Student: The target is a flavohemoprotein from Planctomycetes bacterium Pan216.

Target sequence: MANLHESLRNLLLRTDEELAQQFYKIVIAKHPDIGRFFEGVDMRYQAAILTIGLESVIQYFVSRVEFQKRYLIRMGHKHYKLGIPRELFPKFSAVLIEVVKDFHKDDWTAELEHQWNEALHLGIETMFLGYVDELPGN

Starting nanobody, numbered sequentially: QVQLQESGGGLVQPGGSLRLSCAASGFTGGINVMRWYRQAPGEEREFVAFIPARSGITNYADSVKGRFTISRDNGKNTLYLQMNSLKPEDTAVYFCVAVMLLDDDSWGQGTQVTVSS

Tutor: The structures and binding effects here may be plausible, but all are computed, not measured.

Student: What happens with valine 33 to alanine plus methionine 100 to glutamine in the nanobody?

Tutor: The pair is predicted to improve binding and becomes the running best. In CDR1, Ala33 rests against the target's Leu82, as valine did. In CDR3, Gln100 keeps the backbone hydrogen bond to the target's Lys78. These unchanged contacts don't explain the gain, and neither mutation can take sole credit.

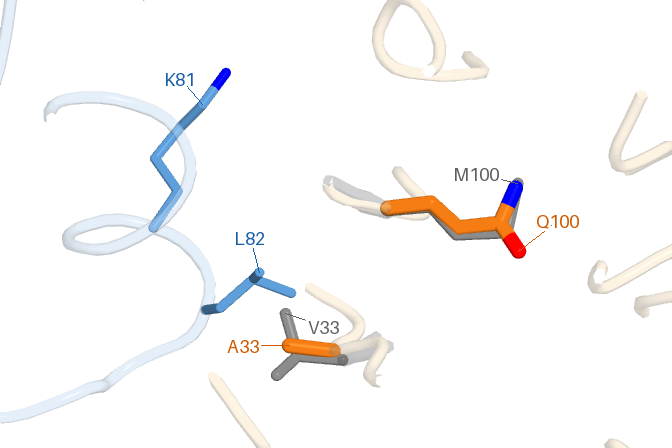
Valine 33 to alanine and methionine 100 to glutamine near target Lys81 and Leu82, with old side chains gray, new ones orange and target residues blue. In every panel, a dashed line is a polar contact in that particular model; the text follows the consensus of the predictions, so the two can differ.

Student: And glutamine 100 to alanine?

Tutor: Predicted binding is weaker, so glutamine stays. The backbone bond to the target's Lys78 survives, which suggests the side chain matters in some way the contacts don't show.

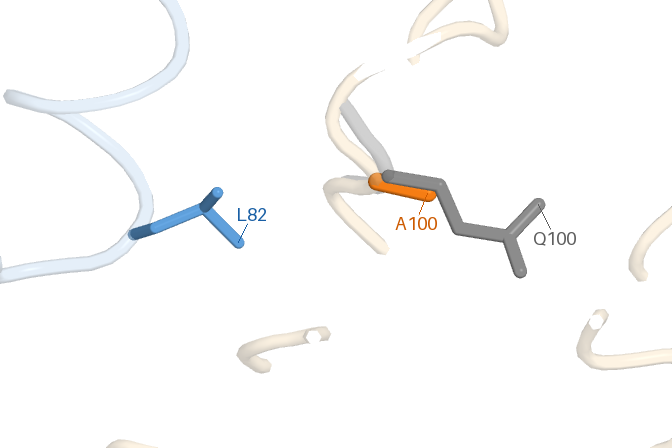
Glutamine 100 to alanine, with target Leu82.

Student: What about valine 99 to glutamine?

Tutor: That is predicted to impair binding severely. Val99 in CDR3 lies against the target's Lys81 and Leu82, and with glutamine no reliable binding arrangement emerges. A longer, polar side chain probably suits neither the leucine nor the lysine's hydrocarbon stem.

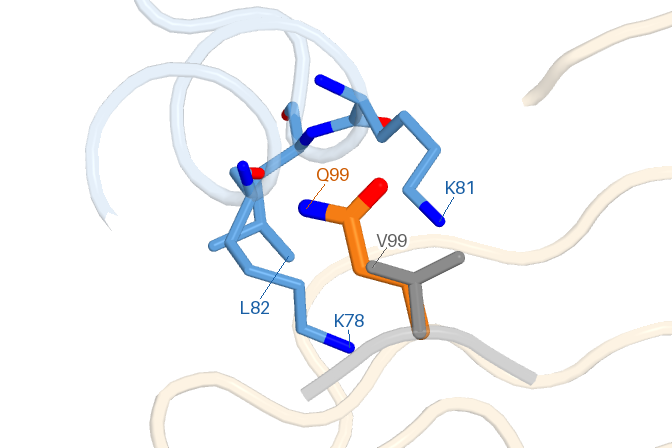
Valine 99 to glutamine, overlaid on the earlier pose, with target Lys78, Lys81 and Leu82.

Student: Alanine 33 to leucine?

Tutor: Predicted binding is far weaker, and the nanobody's placement becomes uncertain. Alanine and valine both fit against the target's Leu82, so leucine may simply need more room than there is.

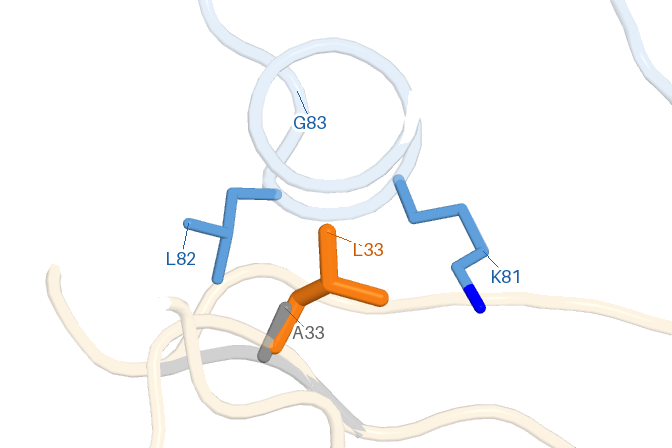
Alanine 33 to leucine, overlaid on the earlier pose, with target Lys81, Leu82 and Gly83.

Student: How about glutamine 100 to proline with aspartate 104 to tryptophan?

Tutor: Together they are predicted to impair binding greatly, leaving no dependable model of the complex. Proline could distort the backbone that bonds to the target's Lys78, while tryptophan puts a large ring where Asp104 only grazed that lysine. Either could be responsible.

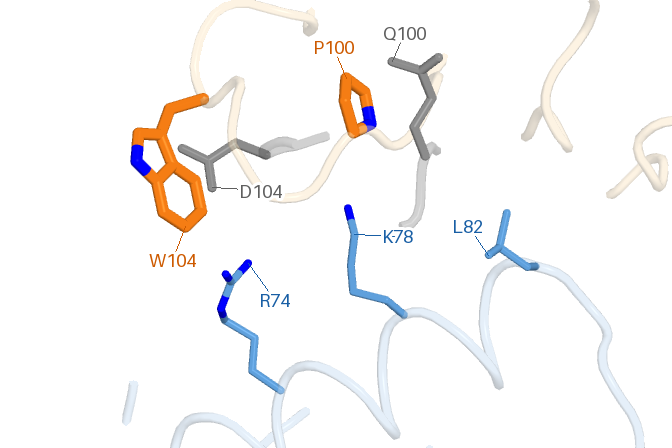
Glutamine 100 to proline and aspartate 104 to tryptophan, overlaid on the earlier pose, with target Arg74, Lys78 and Leu82.

Student: Glycine 29 to serine and glycine 30 to leucine?

Tutor: Predicted binding is much weaker, with no settled pose. In CDR1, Gly29 forms a hydrogen bond, backbone to backbone, with the target's Asp42, and Gly30 brushes its Val41 and Tyr45. Glycine permits bends that other residues resist, so replacing both may reshape the loop.

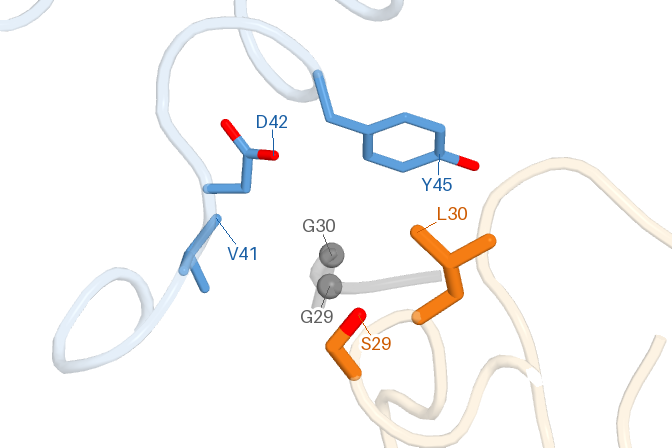
Glycine 29 to serine and glycine 30 to leucine, overlaid on the earlier pose, with target Val41, Asp42 and Tyr45.

Student: What does aspartate 105 to asparagine do?

Tutor: It is predicted to impair binding sharply, and the pose becomes unreliable. Asp105 in CDR3 forms salt bridges with the target's Lys78 and Lys81. Asparagine is similar in size but neutral, so the negative charge appears to be what counts.

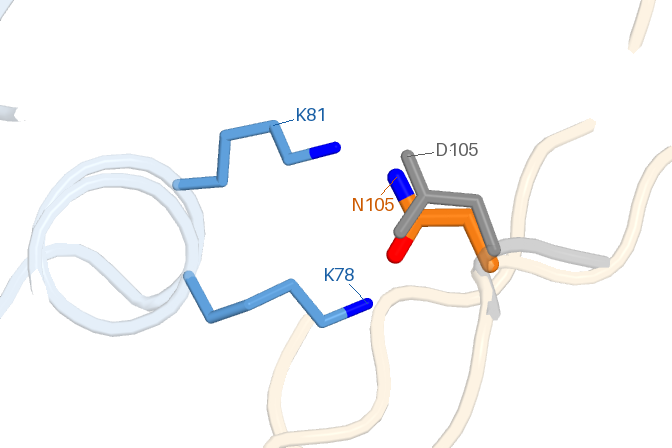
Aspartate 105 to asparagine, overlaid on the earlier pose, with target Lys78 and Lys81.

Student: And isoleucine 31 to proline?

Tutor: Predicted binding is far weaker. Ile31 in CDR1 nestles against the target's Phe37, Phe38 and Leu82. Proline only skims Phe37, Leu82 and several nearby residues. Its short ring probably cannot fill this hydrophobic patch, and may also bend the loop.

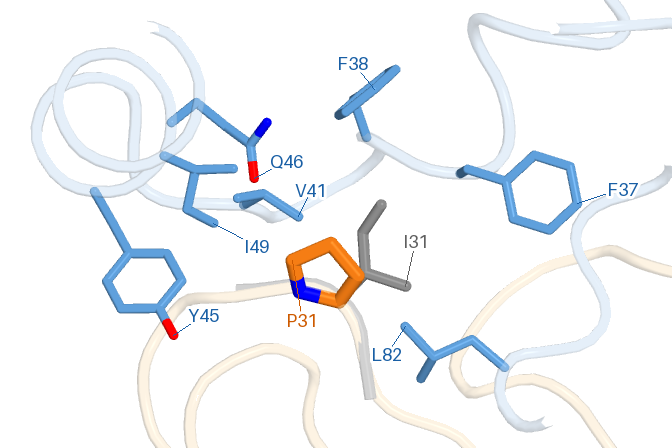
Isoleucine 31 to proline, with target Phe37, Phe38, Val41, Tyr45, Gln46, Ile49 and Leu82.

Student: Isoleucine 31 to glycine together with leucine 101 to phenylalanine?

Tutor: This variant is predicted to impair binding heavily and has no trustworthy pose. Glycine removes the side chain from that same patch. Phenylalanine may crowd the spot where Leu101 meets the target's Met75, His79 and Leu82, though their effects can't be separated.

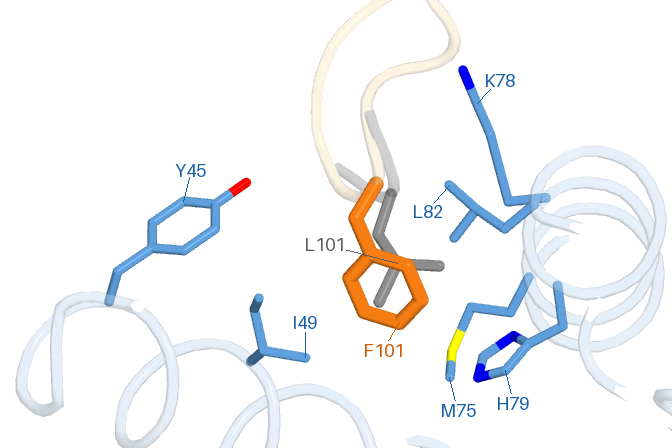
Leucine 101 to phenylalanine, with target Tyr45, Ile49, Met75, Lys78, His79 and Leu82.

Student: What about glycine 30 to serine?

Tutor: Predicted binding is weaker. Serine sits against the target's Tyr45, which glycine hardly reached, so extra contact is no guarantee of a gain. The loop may prefer glycine's backbone freedom.

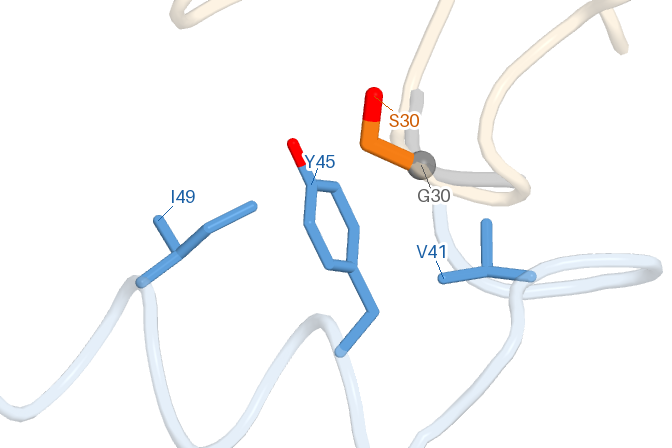
Glycine 30 to serine, with target Val41, Tyr45 and Ile49.

Student: Threonine 28 to valine plus glycine 29 to serine?

Tutor: Here predicted binding is much weaker, and the docking is uncertain. Thr28 lies against the target's Tyr45 and hydrogen-bonds to it; valine has a similar shape but no hydroxyl. Serine might also disturb the backbone bond to the target's Asp42, so the cause is ambiguous.

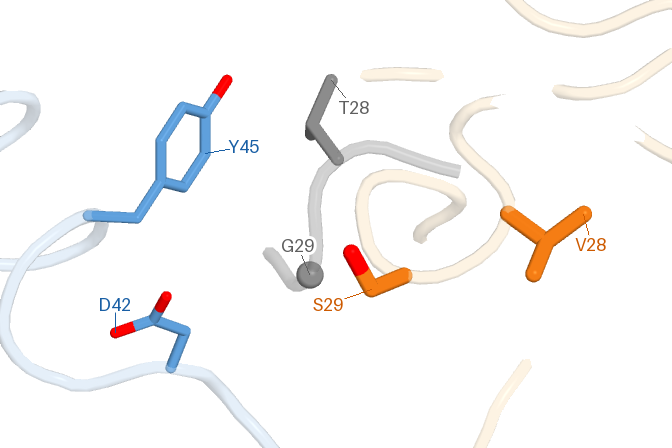
Threonine 28 to valine and glycine 29 to serine, overlaid on the earlier pose, with target Asp42 and Tyr45.

Student: Glycine 30 to serine with alanine 33 to valine?

Tutor: The combination is predicted to impair binding severely, with no clear placement. Serine alone, beside the target's Tyr45, cost less. That hints that alanine suits the spot by the target's Leu82 better than valine, at least when Ser30 is present.

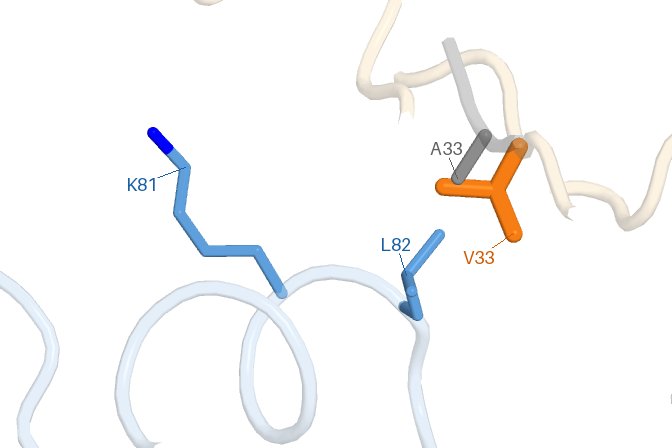
Alanine 33 to valine, with target Lys81 and Leu82.

Student: And glycine 29 to phenylalanine?

Tutor: Predicted binding is far weaker, and no convincing complex forms. This mutation isolates position 29, suggesting that the close backbone approach to the target's Asp42 needs glycine's smallness or flexibility.

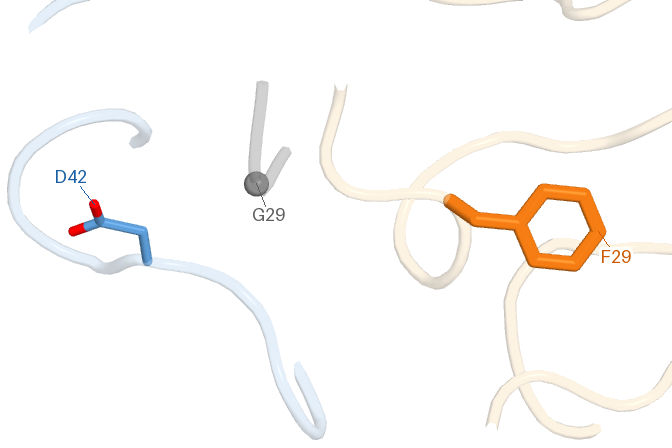
Glycine 29 to phenylalanine, overlaid on the earlier pose, with target Asp42.

Student: What happens with arginine 54 to glycine?

Tutor: It is predicted to improve binding, giving a new running best. Arg54 in CDR2 leaned on the target's Glu39, whereas glycine just grazes its Arg36 and Phe37. The nanobody's Ala53 now meets Phe37 and forms a backbone bond with Leu82, while its Phe50 loses contact with that leucine. Dropping the long side chain may let CDR2 settle more comfortably.

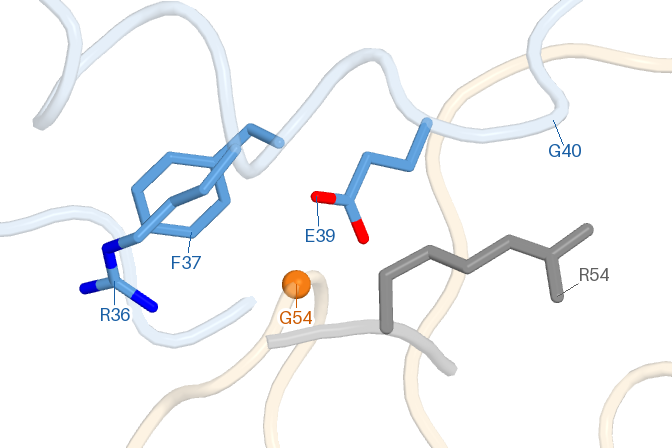
Arginine 54 to glycine, with target Arg36, Phe37, Glu39 and Gly40.

Student: Glycine 30 to tyrosine plus arginine 35 to glutamine?

Tutor: Predicted binding is much weaker, without a reliable pose. Tyrosine adds bulk where glycine skirted the target's Val41, Tyr45 and Gln46. Arg35 lies along the target's Lys81 and hydrogen-bonds to its backbone, which the shorter glutamine may not reach. Either mutation could account for the loss.

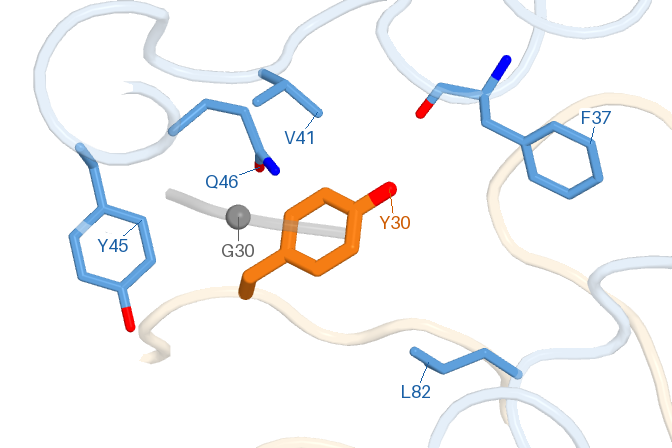
Glycine 30 to tyrosine, with target Phe37, Val41, Tyr45, Gln46 and Leu82.

Student: How about phenylalanine 50 to leucine?

Tutor: Predicted binding is stronger, and this becomes the running best. Phe50 in CDR2 pressed against the target's Lys81 and Gly83; leucine touches them and Leu82 only lightly. Ala53 loses its recent contacts, but the nanobody's Pro52 now rests on the target's Phe37, and its Ser55 gains backbone hydrogen bonds to Arg36 and Glu39. The smaller side chain seems to let the loop shift toward these partners.

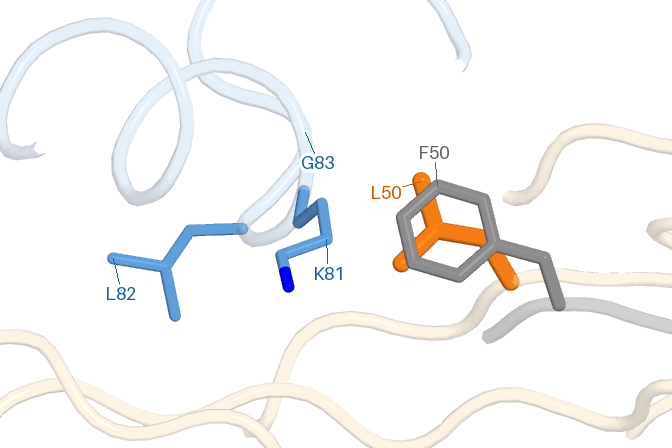
Phenylalanine 50 to leucine, with target Lys81, Leu82 and Gly83.

Student: Arginine 35 to tyrosine?

Tutor: That is predicted to impair binding greatly, leaving the pose in doubt. A stiff ring probably cannot copy the way arginine runs along the target's Lys81 and donates a hydrogen bond to its backbone.

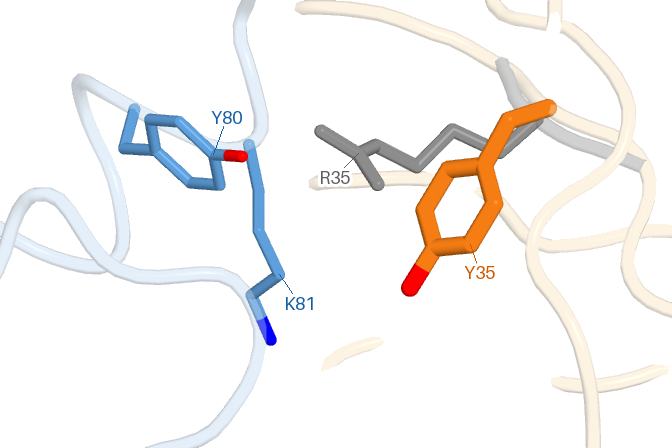
Arginine 35 to tyrosine, overlaid on the earlier pose, with target Tyr80 and Lys81.

Student: And glutamine 100 to histidine?

Tutor: Predicted binding is weaker, so glutamine remains. The backbone bond to the target's Lys78 holds, and the nanobody's Leu102 even gains contact with the target's Met75. The contacts don't account for this decline.

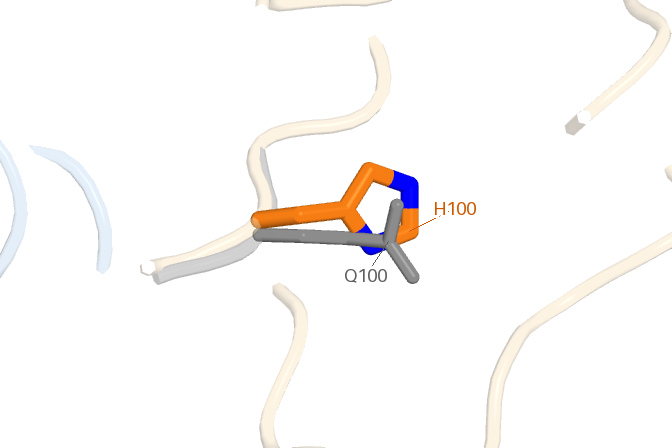
Glutamine 100 to histidine, with no target residue close enough to be drawn.

Student: Which design is best overall?

Tutor: The one carrying valine 33 to alanine, phenylalanine 50 to leucine, arginine 54 to glycine and methionine 100 to glutamine. Its predicted binding is far stronger than the starting nanobody's, and its interface is modelled with confidence.

Final sequence: QVQLQESGGGLVQPGGSLRLSCAASGFTGGINAMRWYRQAPGEEREFVALIPAGSGITNYADSVKGRFTISRDNGKNTLYLQMNSLKPEDTAVYFCVAVQLLDDDSWGQGTQVTVSS

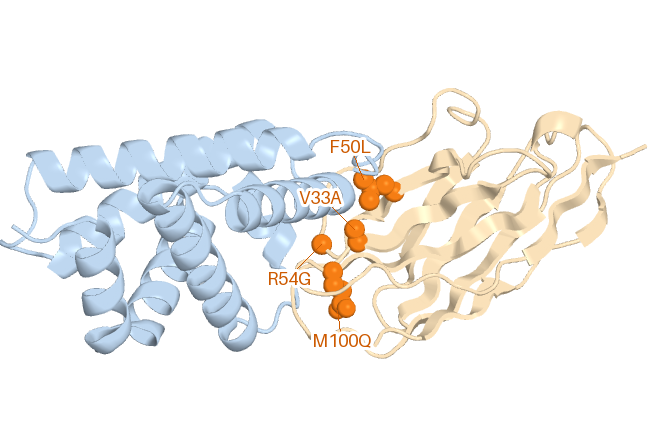
The final complex, with the target pale blue, the nanobody pale orange and side chains that differ from the start as orange spheres.

Student: What does this target want from a binder?

Tutor: The predictions favor closely fitted hydrophobic side chains around the target's Leu82: the nanobody's Ile31, Val99, Leu101 and a small Ala33. The target's Lys78 and Lys81 call for a negative charge at 105, with Arg35 reaching the Lys81 backbone. Glutamine does better at 100 than alanine or histidine, for unclear reasons.

In CDR1, they favor keeping Thr28 beside the target's Tyr45, and glycines at 29 and 30 for the approach to its Asp42. In CDR2, the smaller Leu50 and Gly54 are preferred, with Pro52 on the target's Phe37 and Ser55 bonding to its Arg36 and Glu39.

They weigh against side chains at 29 or 30, proline at 31, added bulk at 33, an aromatic ring at 35, a long polar residue at 99 and loss of the charge at 105.